# Reading an antibody interface with an mRNA interferase

The target is a bacterial mRNA interferase, an enzyme that cleaves messenger RNA, and the sequence used may be just one domain.

Target sequence: MVVKYTPKQKDIVYVDFNPTKGHEQKGYRPAVVISTDTFNKFTKMVIVCPITSNTKEFPTHYLLKETKQVTGSVLCEHIRSIDYEDRKVKFVEKMTDNDFSYVMSLLEACLSE

Starting antibody Fv: VH: EVKLLESGPGLVQPSQTLSLTCTVSGFSVLLFLLSWVRQPPGKGLEWIAAIIGKRSKKYNSALKSRLSINRDTSKSQVFLKMNSLQTEDTAIYFCTRDPQQYGDDYWGPGTMVTVSS VL: DIQMTQSPPSLSASLGDKVTITCQASQDLRKALAWYQQKPGKAPRQLIRYSSKLSLGTPSRFSGSGSGRDFSFSISNVASEDIASYYCLQIYSPPTFGAGTKLEIK

Here is the predicted structure of the unmutated complex.
Amino acid sequence: MVVKYTPKQKDIVYVDFNPTKGHEQKGYRPAVVISTDTFNKFTKMVIVCPITSNTKEFPTHYLLKETKQVTGSVLCEHIRSIDYEDRKVKFVEKMTDNDFSYVMSLLEACLSE
Amino acid sequence: EVKLLESGPGLVQPSQTLSLTCTVSGFSVLLFLLSWVRQPPGKGLEWIAAIIGKRSKKYNSALKSRLSINRDTSKSQVFLKMNSLQTEDTAIYFCTRDPQQYGDDYWGPGTMVTVSS
Amino acid sequence: DIQMTQSPPSLSASLGDKVTITCQASQDLRKALAWYQQKPGKAPRQLIRYSSKLSLGTPSRFSGSGSGRDFSFSISNVASEDIASYYCLQIYSPPTFGAGTKLEIK
Repeated sequence: MVVKYTPKQKDIVYVDFNPTKGHEQKGYRPAVVISTDTFNKFTKMVIVCPITSNTKEFPTHYLLKETKQVTGSVLCEHIRSIDYEDRKVKFVEKMTDNDFSYVMSLLEACLSE
Repeated sequence: EVKLLESGPGLVQPSQTLSLTCTVSGFSVLLFLLSWVRQPPGKGLEWIAAIIGKRSKKYNSALKSRLSINRDTSKSQVFLKMNSLQTEDTAIYFCTRDPQQYGDDYWGPGTMVTVSS
Repeated sequence: DIQMTQSPPSLSASLGDKVTITCQASQDLRKALAWYQQKPGKAPRQLIRYSSKLSLGTPSRFSGSGSGRDFSFSISNVASEDIASYYCLQIYSPPTFGAGTKLEIK
């Protein structure tokens, strides 16, 4: 797969996470890019948090408020590192600074007090 | 059991700085969105400020230049400061846990702040 | 900021009536709107979130609807315990309340 897109921080993308057995992966899962543009470009990787439409009440799940296309909650505790050249990564929209600041606050709460 | 309790000075003079404390129990101030809402006597509700985690602080745009919100996780407290008080800042001030992430809202009983000479 | 226009500012109803309160937003909120009840001398309480989802413990005679910019809140079979002020709150960002509606029972 040829990828021309270099993911940037706050981008919401569809990405093929480690697929489960038995199915062609037809549903990319949405995710938000939390890693910096410099990290992404230098390493050819992105660090992401997945977004799920199967939302439940949980302290580190942030329900998106300002997105126009993607709905659901960011799983801030489910940090993943993805090689975006090896996986199909498709841009959807950029997360607003407001939504992103909440995501980063919850992510940081998982890592330090 | 989730509880929130506001404390403040009661009576303050114009031009002084208001300092309010919200003390919570039953949940972590680090993981939940905490907000301040005020209500002038006989008037409606006005959202003032919110904090979640370490870095997300939001302020009412009309009041932003006078506001500061902070937390102390070890004491289970959230603080609101408002500079340059005016008589129009007289209100009941509520601390609330915002249900932005599905679930119930929780409110303190409110604390009255009177700004008067 | 997002402006919320709530109407009416007050209304009077008899027991058993149906009443409706509206809020109009200055921009598309999708469904990011909640409704709050505040009884005299008490802190507010959320009755409805995401335009139409009843919060825990909210009686089914309360309902909400709408999306985008236009939202409605209704009480069917109004009861004496419904004497309160009602507020919409947009949570799209930054949050703003409607001006409120005072419900009186005669």

The site spans a target helix (N98 to A109), the tail beyond it (S112, E113), and a short strand (H61 to L63) with its flanking loops. Binder residues are marked HC (heavy chain) or LC (light chain) and numbered sequentially along each chain; unmarked residues are the target's.

All structures and binding effects here are computed, not observed. The starting design, which cannot be placed reliably on the target, is the first running best.

## Trial 1

What do HC S56->Y and LC Y92->F do to the interaction?

Result: They tighten the predicted interaction greatly, and both are carried forward. The binder now has a definite position. In CDR-H2, HC Y56 lies against S101 and Y102, its backbone hydrogen-bonding to S105. In CDR-L3, LC F92 rests against K65 and E66. Rings can cover both helix surface and the carbon stems of charged residues, but neither substitution can be credited separately.

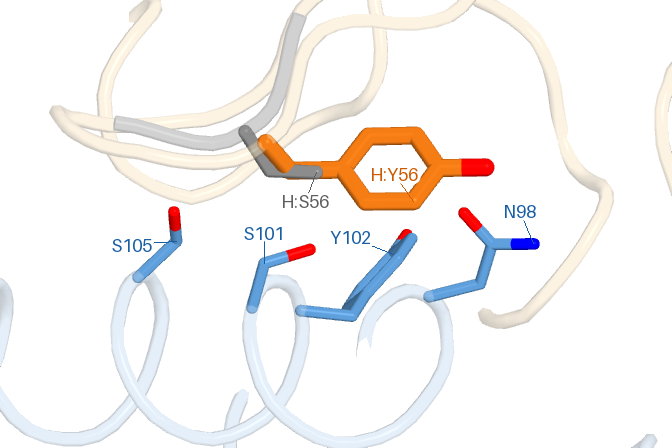
HC S56->Y near N98, S101, Y102 and S105, with the old side chain gray, the new one orange and target residues blue. Throughout, dashed lines are the polar contacts of just the one model drawn; only those that persist from model to model count as bonds in the text.

## Trial 2

Is HC P99->L affinity-enhancing, affinity-reducing or affinity-neutral?

Result: Affinity-reducing in the prediction, so it is dropped. Neither side chain steadily touches the target from this CDR-H3 position. Yet HC Q100 loses its hydrogen bond to K65, HC Q101 leaves Y62, and CDR-H1 contacts shift. Proline's rigid backbone probably holds its neighbours in place.

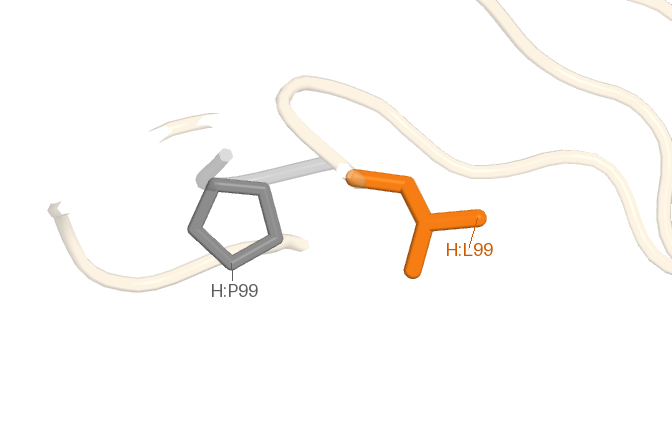
HC P99->L, with the old binder laid onto the new pose and no target residue close enough to draw.

## Trial 3

If we swap in LC R30->L and LC R49->K, does the binder hold on any differently?

Result: Not really; the predicted hold is about the same, and the running best stays. In CDR-L1, LC L30 gives up arginine's hydrogen bond to the T67 backbone. In the framework, LC K49 preserves the salt bridge with E57, suggesting that either positive side chain serves.

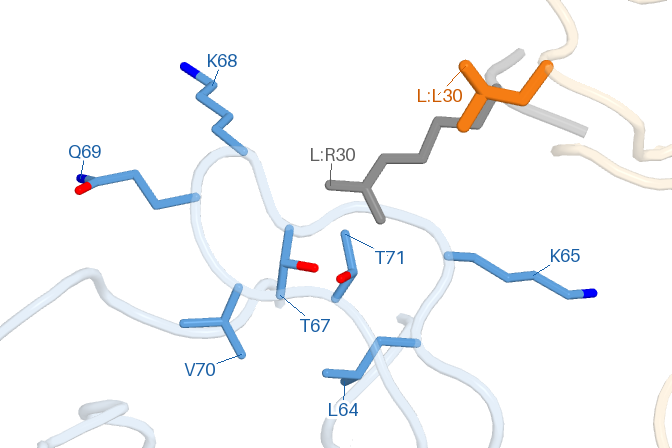
LC R30->L beside the target loop including L64, K65 and T67.

## Trial 4

Does LC A32->F make this binder stickier?

Result: Yes, it is predicted to be stickier and becomes the running best. Alanine makes no lasting contact from this CDR-L1 position, whereas phenylalanine reaches L63 and K65. The ring probably fills unused space against the leucine and the lysine's nonpolar stem.

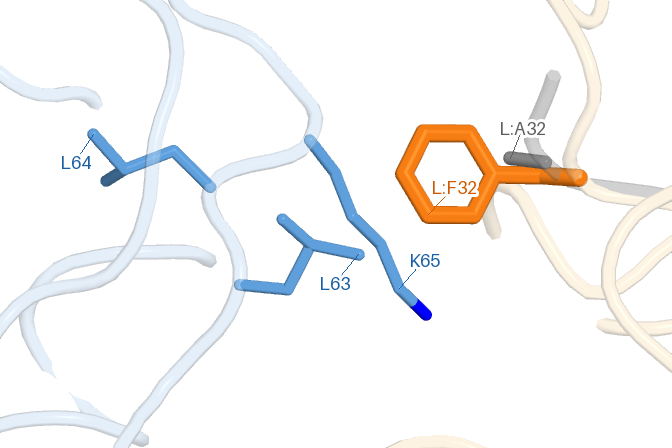
LC A32->F near L63, L64 and K65.

## Trial 5

What do HC I52->L and LC R30->K do to the interaction?

Result: Nothing notable; the modelled interaction holds, and neither is kept. In CDR-H2, HC L52 retains the Y102 contact and backbone hydrogen bond to S105, and now nestles against S105 and L106. LC K30 still bonds to the K65 backbone and adds that of T67, while HC R55 leaves S101. Similar chemistry seems to do a similar job.

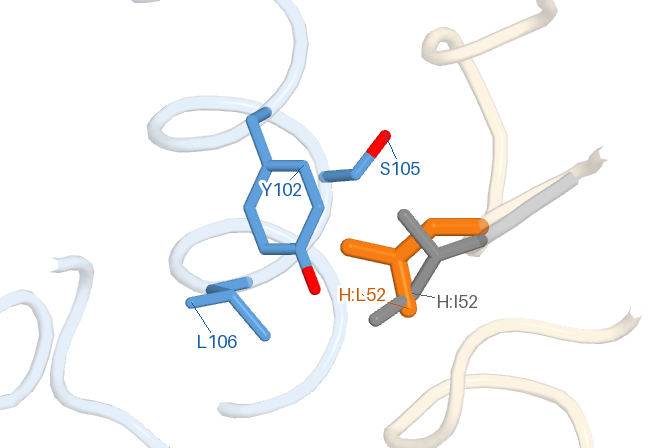
HC I52->L near Y102, S105 and L106.

## Trial 6

How would you categorise HC G53->A with LC Y92's replacement changed again, LC F92->T?

Result: Strongly affinity-reducing, as computed, and both are discarded. In CDR-H2, HC G53 only grazes S105. Alanine presses against it, and hydrogen bonds from HC I52 to S105 and HC K54 to S112 disappear. LC T92 also loses the ring's contact with K65. Crowding at the helix, lost cover on the loop, or both could be responsible.

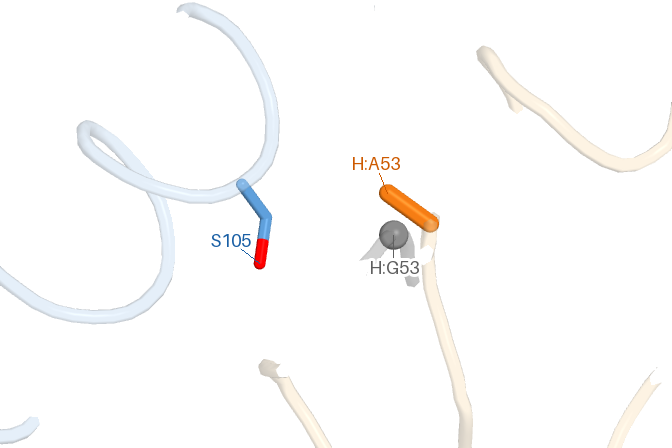
HC G53->A next to S105.

## Trial 7

If we swap in HC G53->L alone, does the hold change?

Result: Yes, the binder is predicted to lose much of its hold, and glycine stays. Leucine reaches S105, E108 and A109, but HC K54 loses its bond to S112, while HC R55 loses its S101 contact and backbone bond to S105. The added bulk probably keeps CDR-H2 from seating closely on the helix.

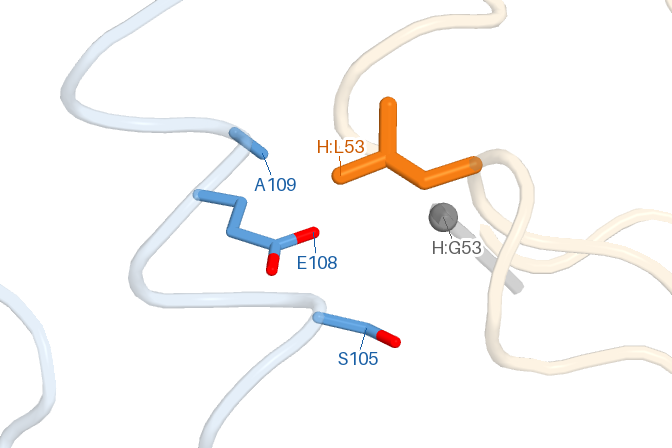
HC G53->L near S105, E108 and A109.

## Trial 8

Do HC F32->Y and HC Y56->S make the binder stickier?

Result: No, it is far less sticky in the model, and neither is kept. In CDR-H1, HC Y32 gains a contact with P59. HC S56 keeps tyrosine's partners, S101, Y102 and S105, though HC R55 leaves S101. These contacts hardly explain so large a fall. Serine may cover too little helix, but the paired substitution leaves that uncertain.

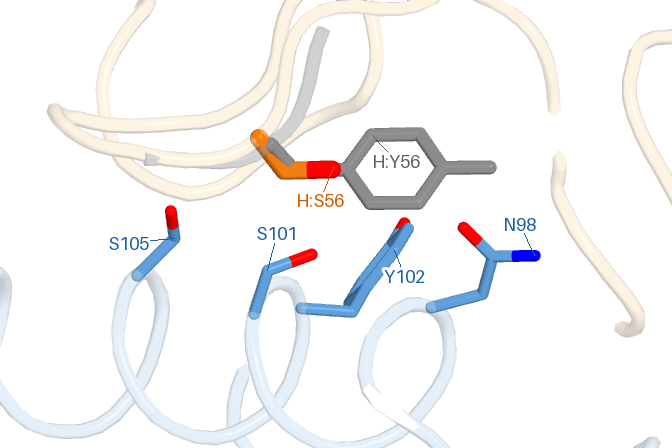
HC Y56->S near N98, S101, Y102 and S105.

## Trial 9

What do HC Y56->W and LC R30->W do to the interaction?

Result: They loosen the predicted interaction greatly and are dropped. HC W56 keeps the helix contacts and adds hydrogen bonding to N98, while HC K58 stops resting against that residue. LC W30 forfeits the bond to the K65 backbone. Either bulky ring may fit poorly, so aromatic character alone is no guarantee.

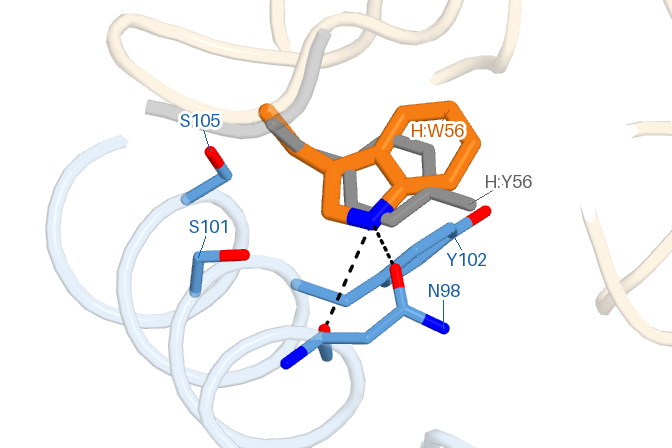
HC Y56->W near N98, S101, Y102 and S105.

## Trial 10

Which affinity category fits HC Y56->T with LC R30->L?

Result: Strongly affinity-reducing by prediction, so the running best stays. The binder can no longer be placed reliably, leaving no new contacts to interpret. LC R30->L is tolerated in trial 3, albeit in a different background, so suspicion falls on replacing the tyrosine against S101 and Y102 with a small, branched side chain.

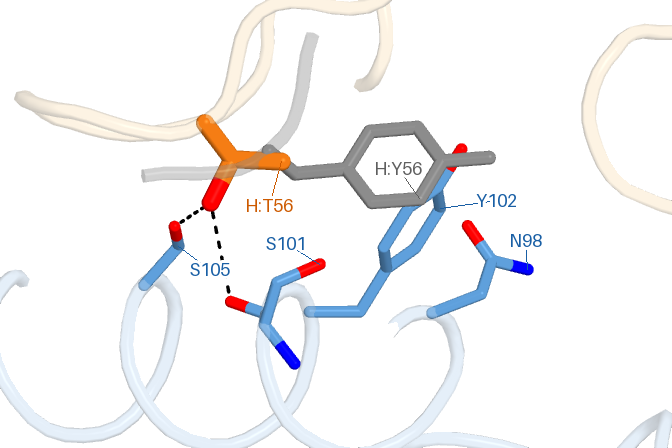
HC Y56->T near N98, S101, Y102 and S105.

## Trial 11

If we swap in HC L31->D and HC Y56->I, does the binder hold on differently?

Result: Yes, its computed hold is far weaker, and both are discarded. Again no dependable pose emerges. Aspartate puts a charge where CDR-H1 had leucine against nonpolar A109, and isoleucine lacks tyrosine's flat face for the helix. Either could account for the loss.

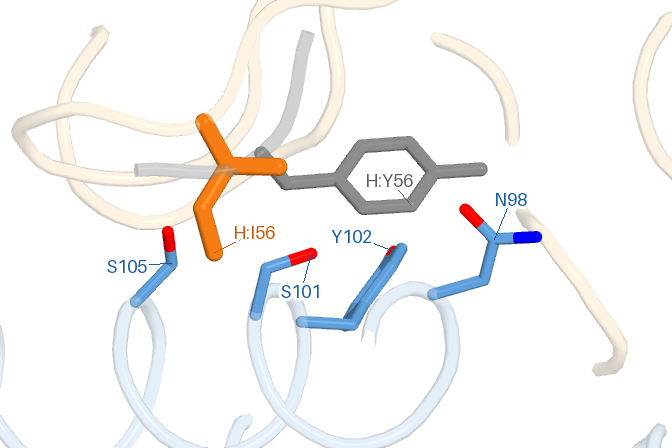
HC Y56->I, with the variant laid onto the earlier design's pose near N98, S101, Y102 and S105.

## Trial 12

Does LC I91->F make the binder stickier?

Result: No, it is expected to be about equally sticky, and isoleucine stays. This CDR-L3 position hydrogen-bonds to K65 through its backbone both before and after, which may explain the tolerance. The ring gains no contact, and HC K58 no longer leans on N98.

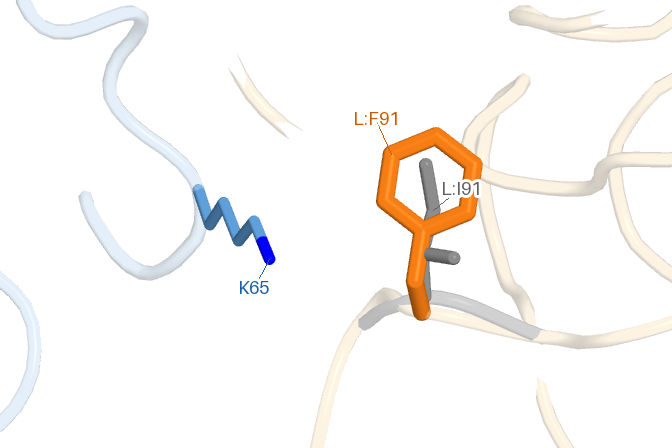
LC I91->F next to K65.

## Trial 13

What do HC L30->Y and HC Y56->L do to the interaction?

Result: They loosen the modelled interaction and are not kept. In CDR-H1, HC Y30 retains leucine's E113 contact, reaches A109, and hydrogen-bonds to the backbones of A109, S112 and E113. HC L56 keeps tyrosine's partners. However, HC K54 trades its S112 bond for backbone bonding to S105, and HC R55 leaves S101 and M104. Either substitution may be shifting CDR-H2 unfavorably.

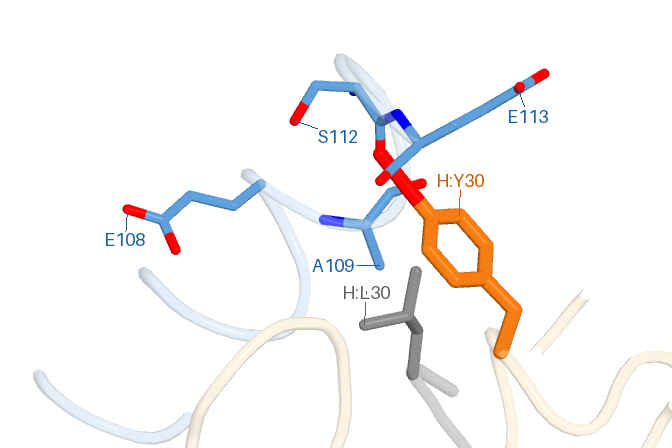
HC L30->Y near E108, A109, S112 and E113.

## Trial 14

Are HC G53->H and LC F32->D together affinity-enhancing, affinity-reducing or affinity-neutral?

Result: Strongly affinity-reducing in the prediction, and both are dropped. Histidine touches S105, E108, A109 and E113 and bonds to the S112 backbone, but HC K54 again loses S112, and HC R55 no longer rests on E108. LC D32 forms a salt bridge with K65 while giving up L63. Crowding at the helix and lost nonpolar cover probably outweigh the new bonds.

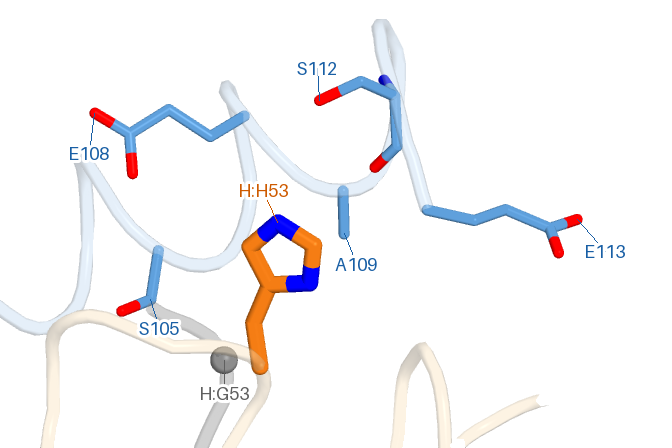
HC G53->H near S105, E108, A109, S112 and E113.

## Trial 15

If we swap in HC L34->V and HC K58->R, does the hold change?

Result: Yes, the binder is predicted to hold on better, and this becomes the running best. In CDR-H1, neither HC L34 nor HC V34 steadily touches the target. In CDR-H2, HC R58 still lies against N98 but lacks lysine's hydrogen bond to it. The contacts do not explain the gain, and neither substitution is tested alone.

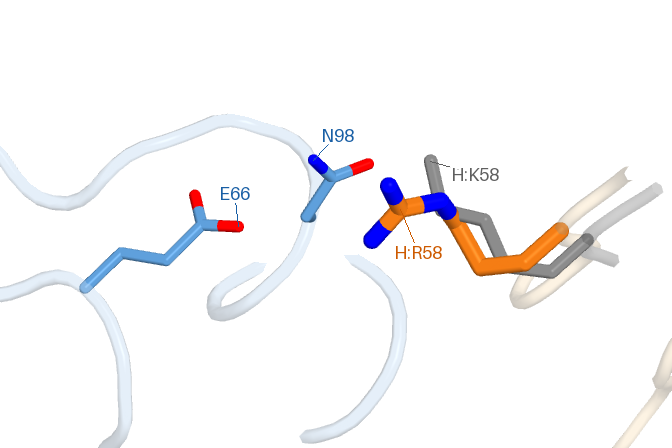
HC K58->R near E66 and N98.

## Trial 16

Do HC P99->L and HC Q100->S make the binder stickier?

Result: No, it is less sticky as modelled, and neither is kept. HC L99 again makes no steady contact, and the shorter HC S100 loses glutamine's hydrogen bond to K65. HC Q101 leaves Y102, and gains elsewhere, including a bond from HC R58 to N98, do not compensate. Trial 2 suggests that losing proline could suffice.

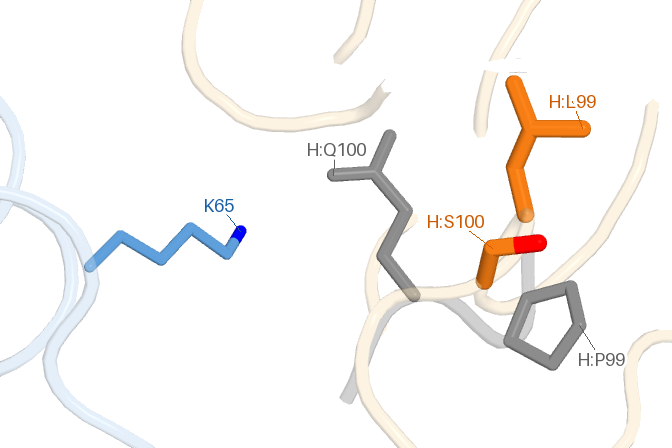
HC Q100->S and HC P99->L near K65.

## Trial 17

What do HC P99->L and HC G103->Q do to the interaction?

Result: They loosen the predicted interaction, so the running best stays. In CDR-H3, HC Q103 settles against E57, which glycine only brushes. HC L99 remains out of contact, HC Q100 loses K65, and HC Q101 loses its Y62 contact and its bond to the L63 backbone. The resemblance to trial 2 again points to proline shaping this loop.

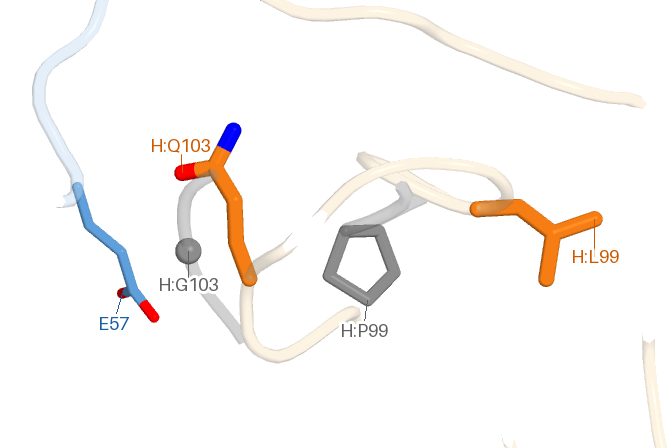
HC G103->Q and HC P99->L near E57, with the old binder laid onto the new pose.

## What this target wants

The overall best comes from trial 15 and carries HC L34->V, HC S56->Y, HC K58->R, LC A32->F and LC Y92->F. It has a confidently modelled interface and is predicted to bind far better than the start.

Final sequence: VH: EVKLLESGPGLVQPSQTLSLTCTVSGFSVLLFLVSWVRQPPGKGLEWIAAIIGKRYKRYNSALKSRLSINRDTSKSQVFLKMNSLQTEDTAIYFCTRDPQQYGDDYWGPGTMVTVSS VL: DIQMTQSPPSLSASLGDKVTITCQASQDLRKFLAWYQQKPGKAPRQLIRYSSKLSLGTPSRFSGSGSGRDFSFSISNVASEDIASYYCLQIFSPPTFGAGTKLEIK

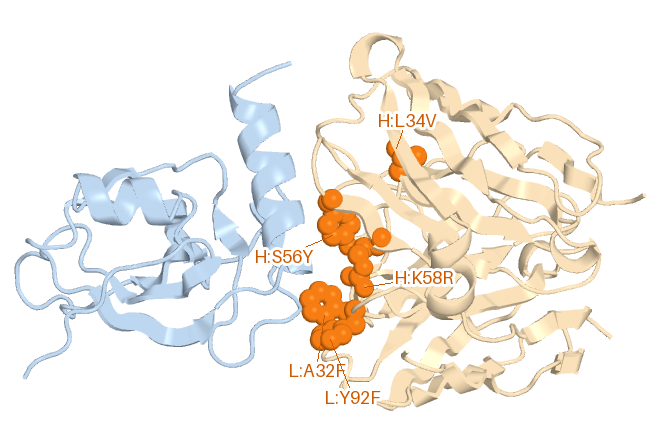
The whole final complex, with the target pale blue, the binder pale orange and side chains that differ from the start as orange spheres.

At the helix, the predictions favor a closely seated CDR-H2, with glycine at HC 53 and tyrosine at HC 56 against S101 and Y102. Every replacement of that tyrosine fares worse, though always alongside another substitution. HC I52 (or leucine) meets Y102, HC K54 bonds to S112, HC R55 pairs with E108, and HC L31 covers A109. HC R58, at N98, is favored as a pair with HC V34.

At the strand and loops, they favor phenylalanine at LC 32 over L63 and K65, with LC F92 also against K65. HC P99 appears to position the polar HC Q100 and HC Q101 for bonding to K65 and the L63 backbone, while HC Y102 covers E57 to P59. Positive side chains at LC 49 and LC 53 meet E57.

The predictions argue against adding bulk at HC 53, replacing HC P99 with leucine, or giving up the rings at HC 56, LC 32 and LC 92. They also discourage chasing new contacts that displace those already in place.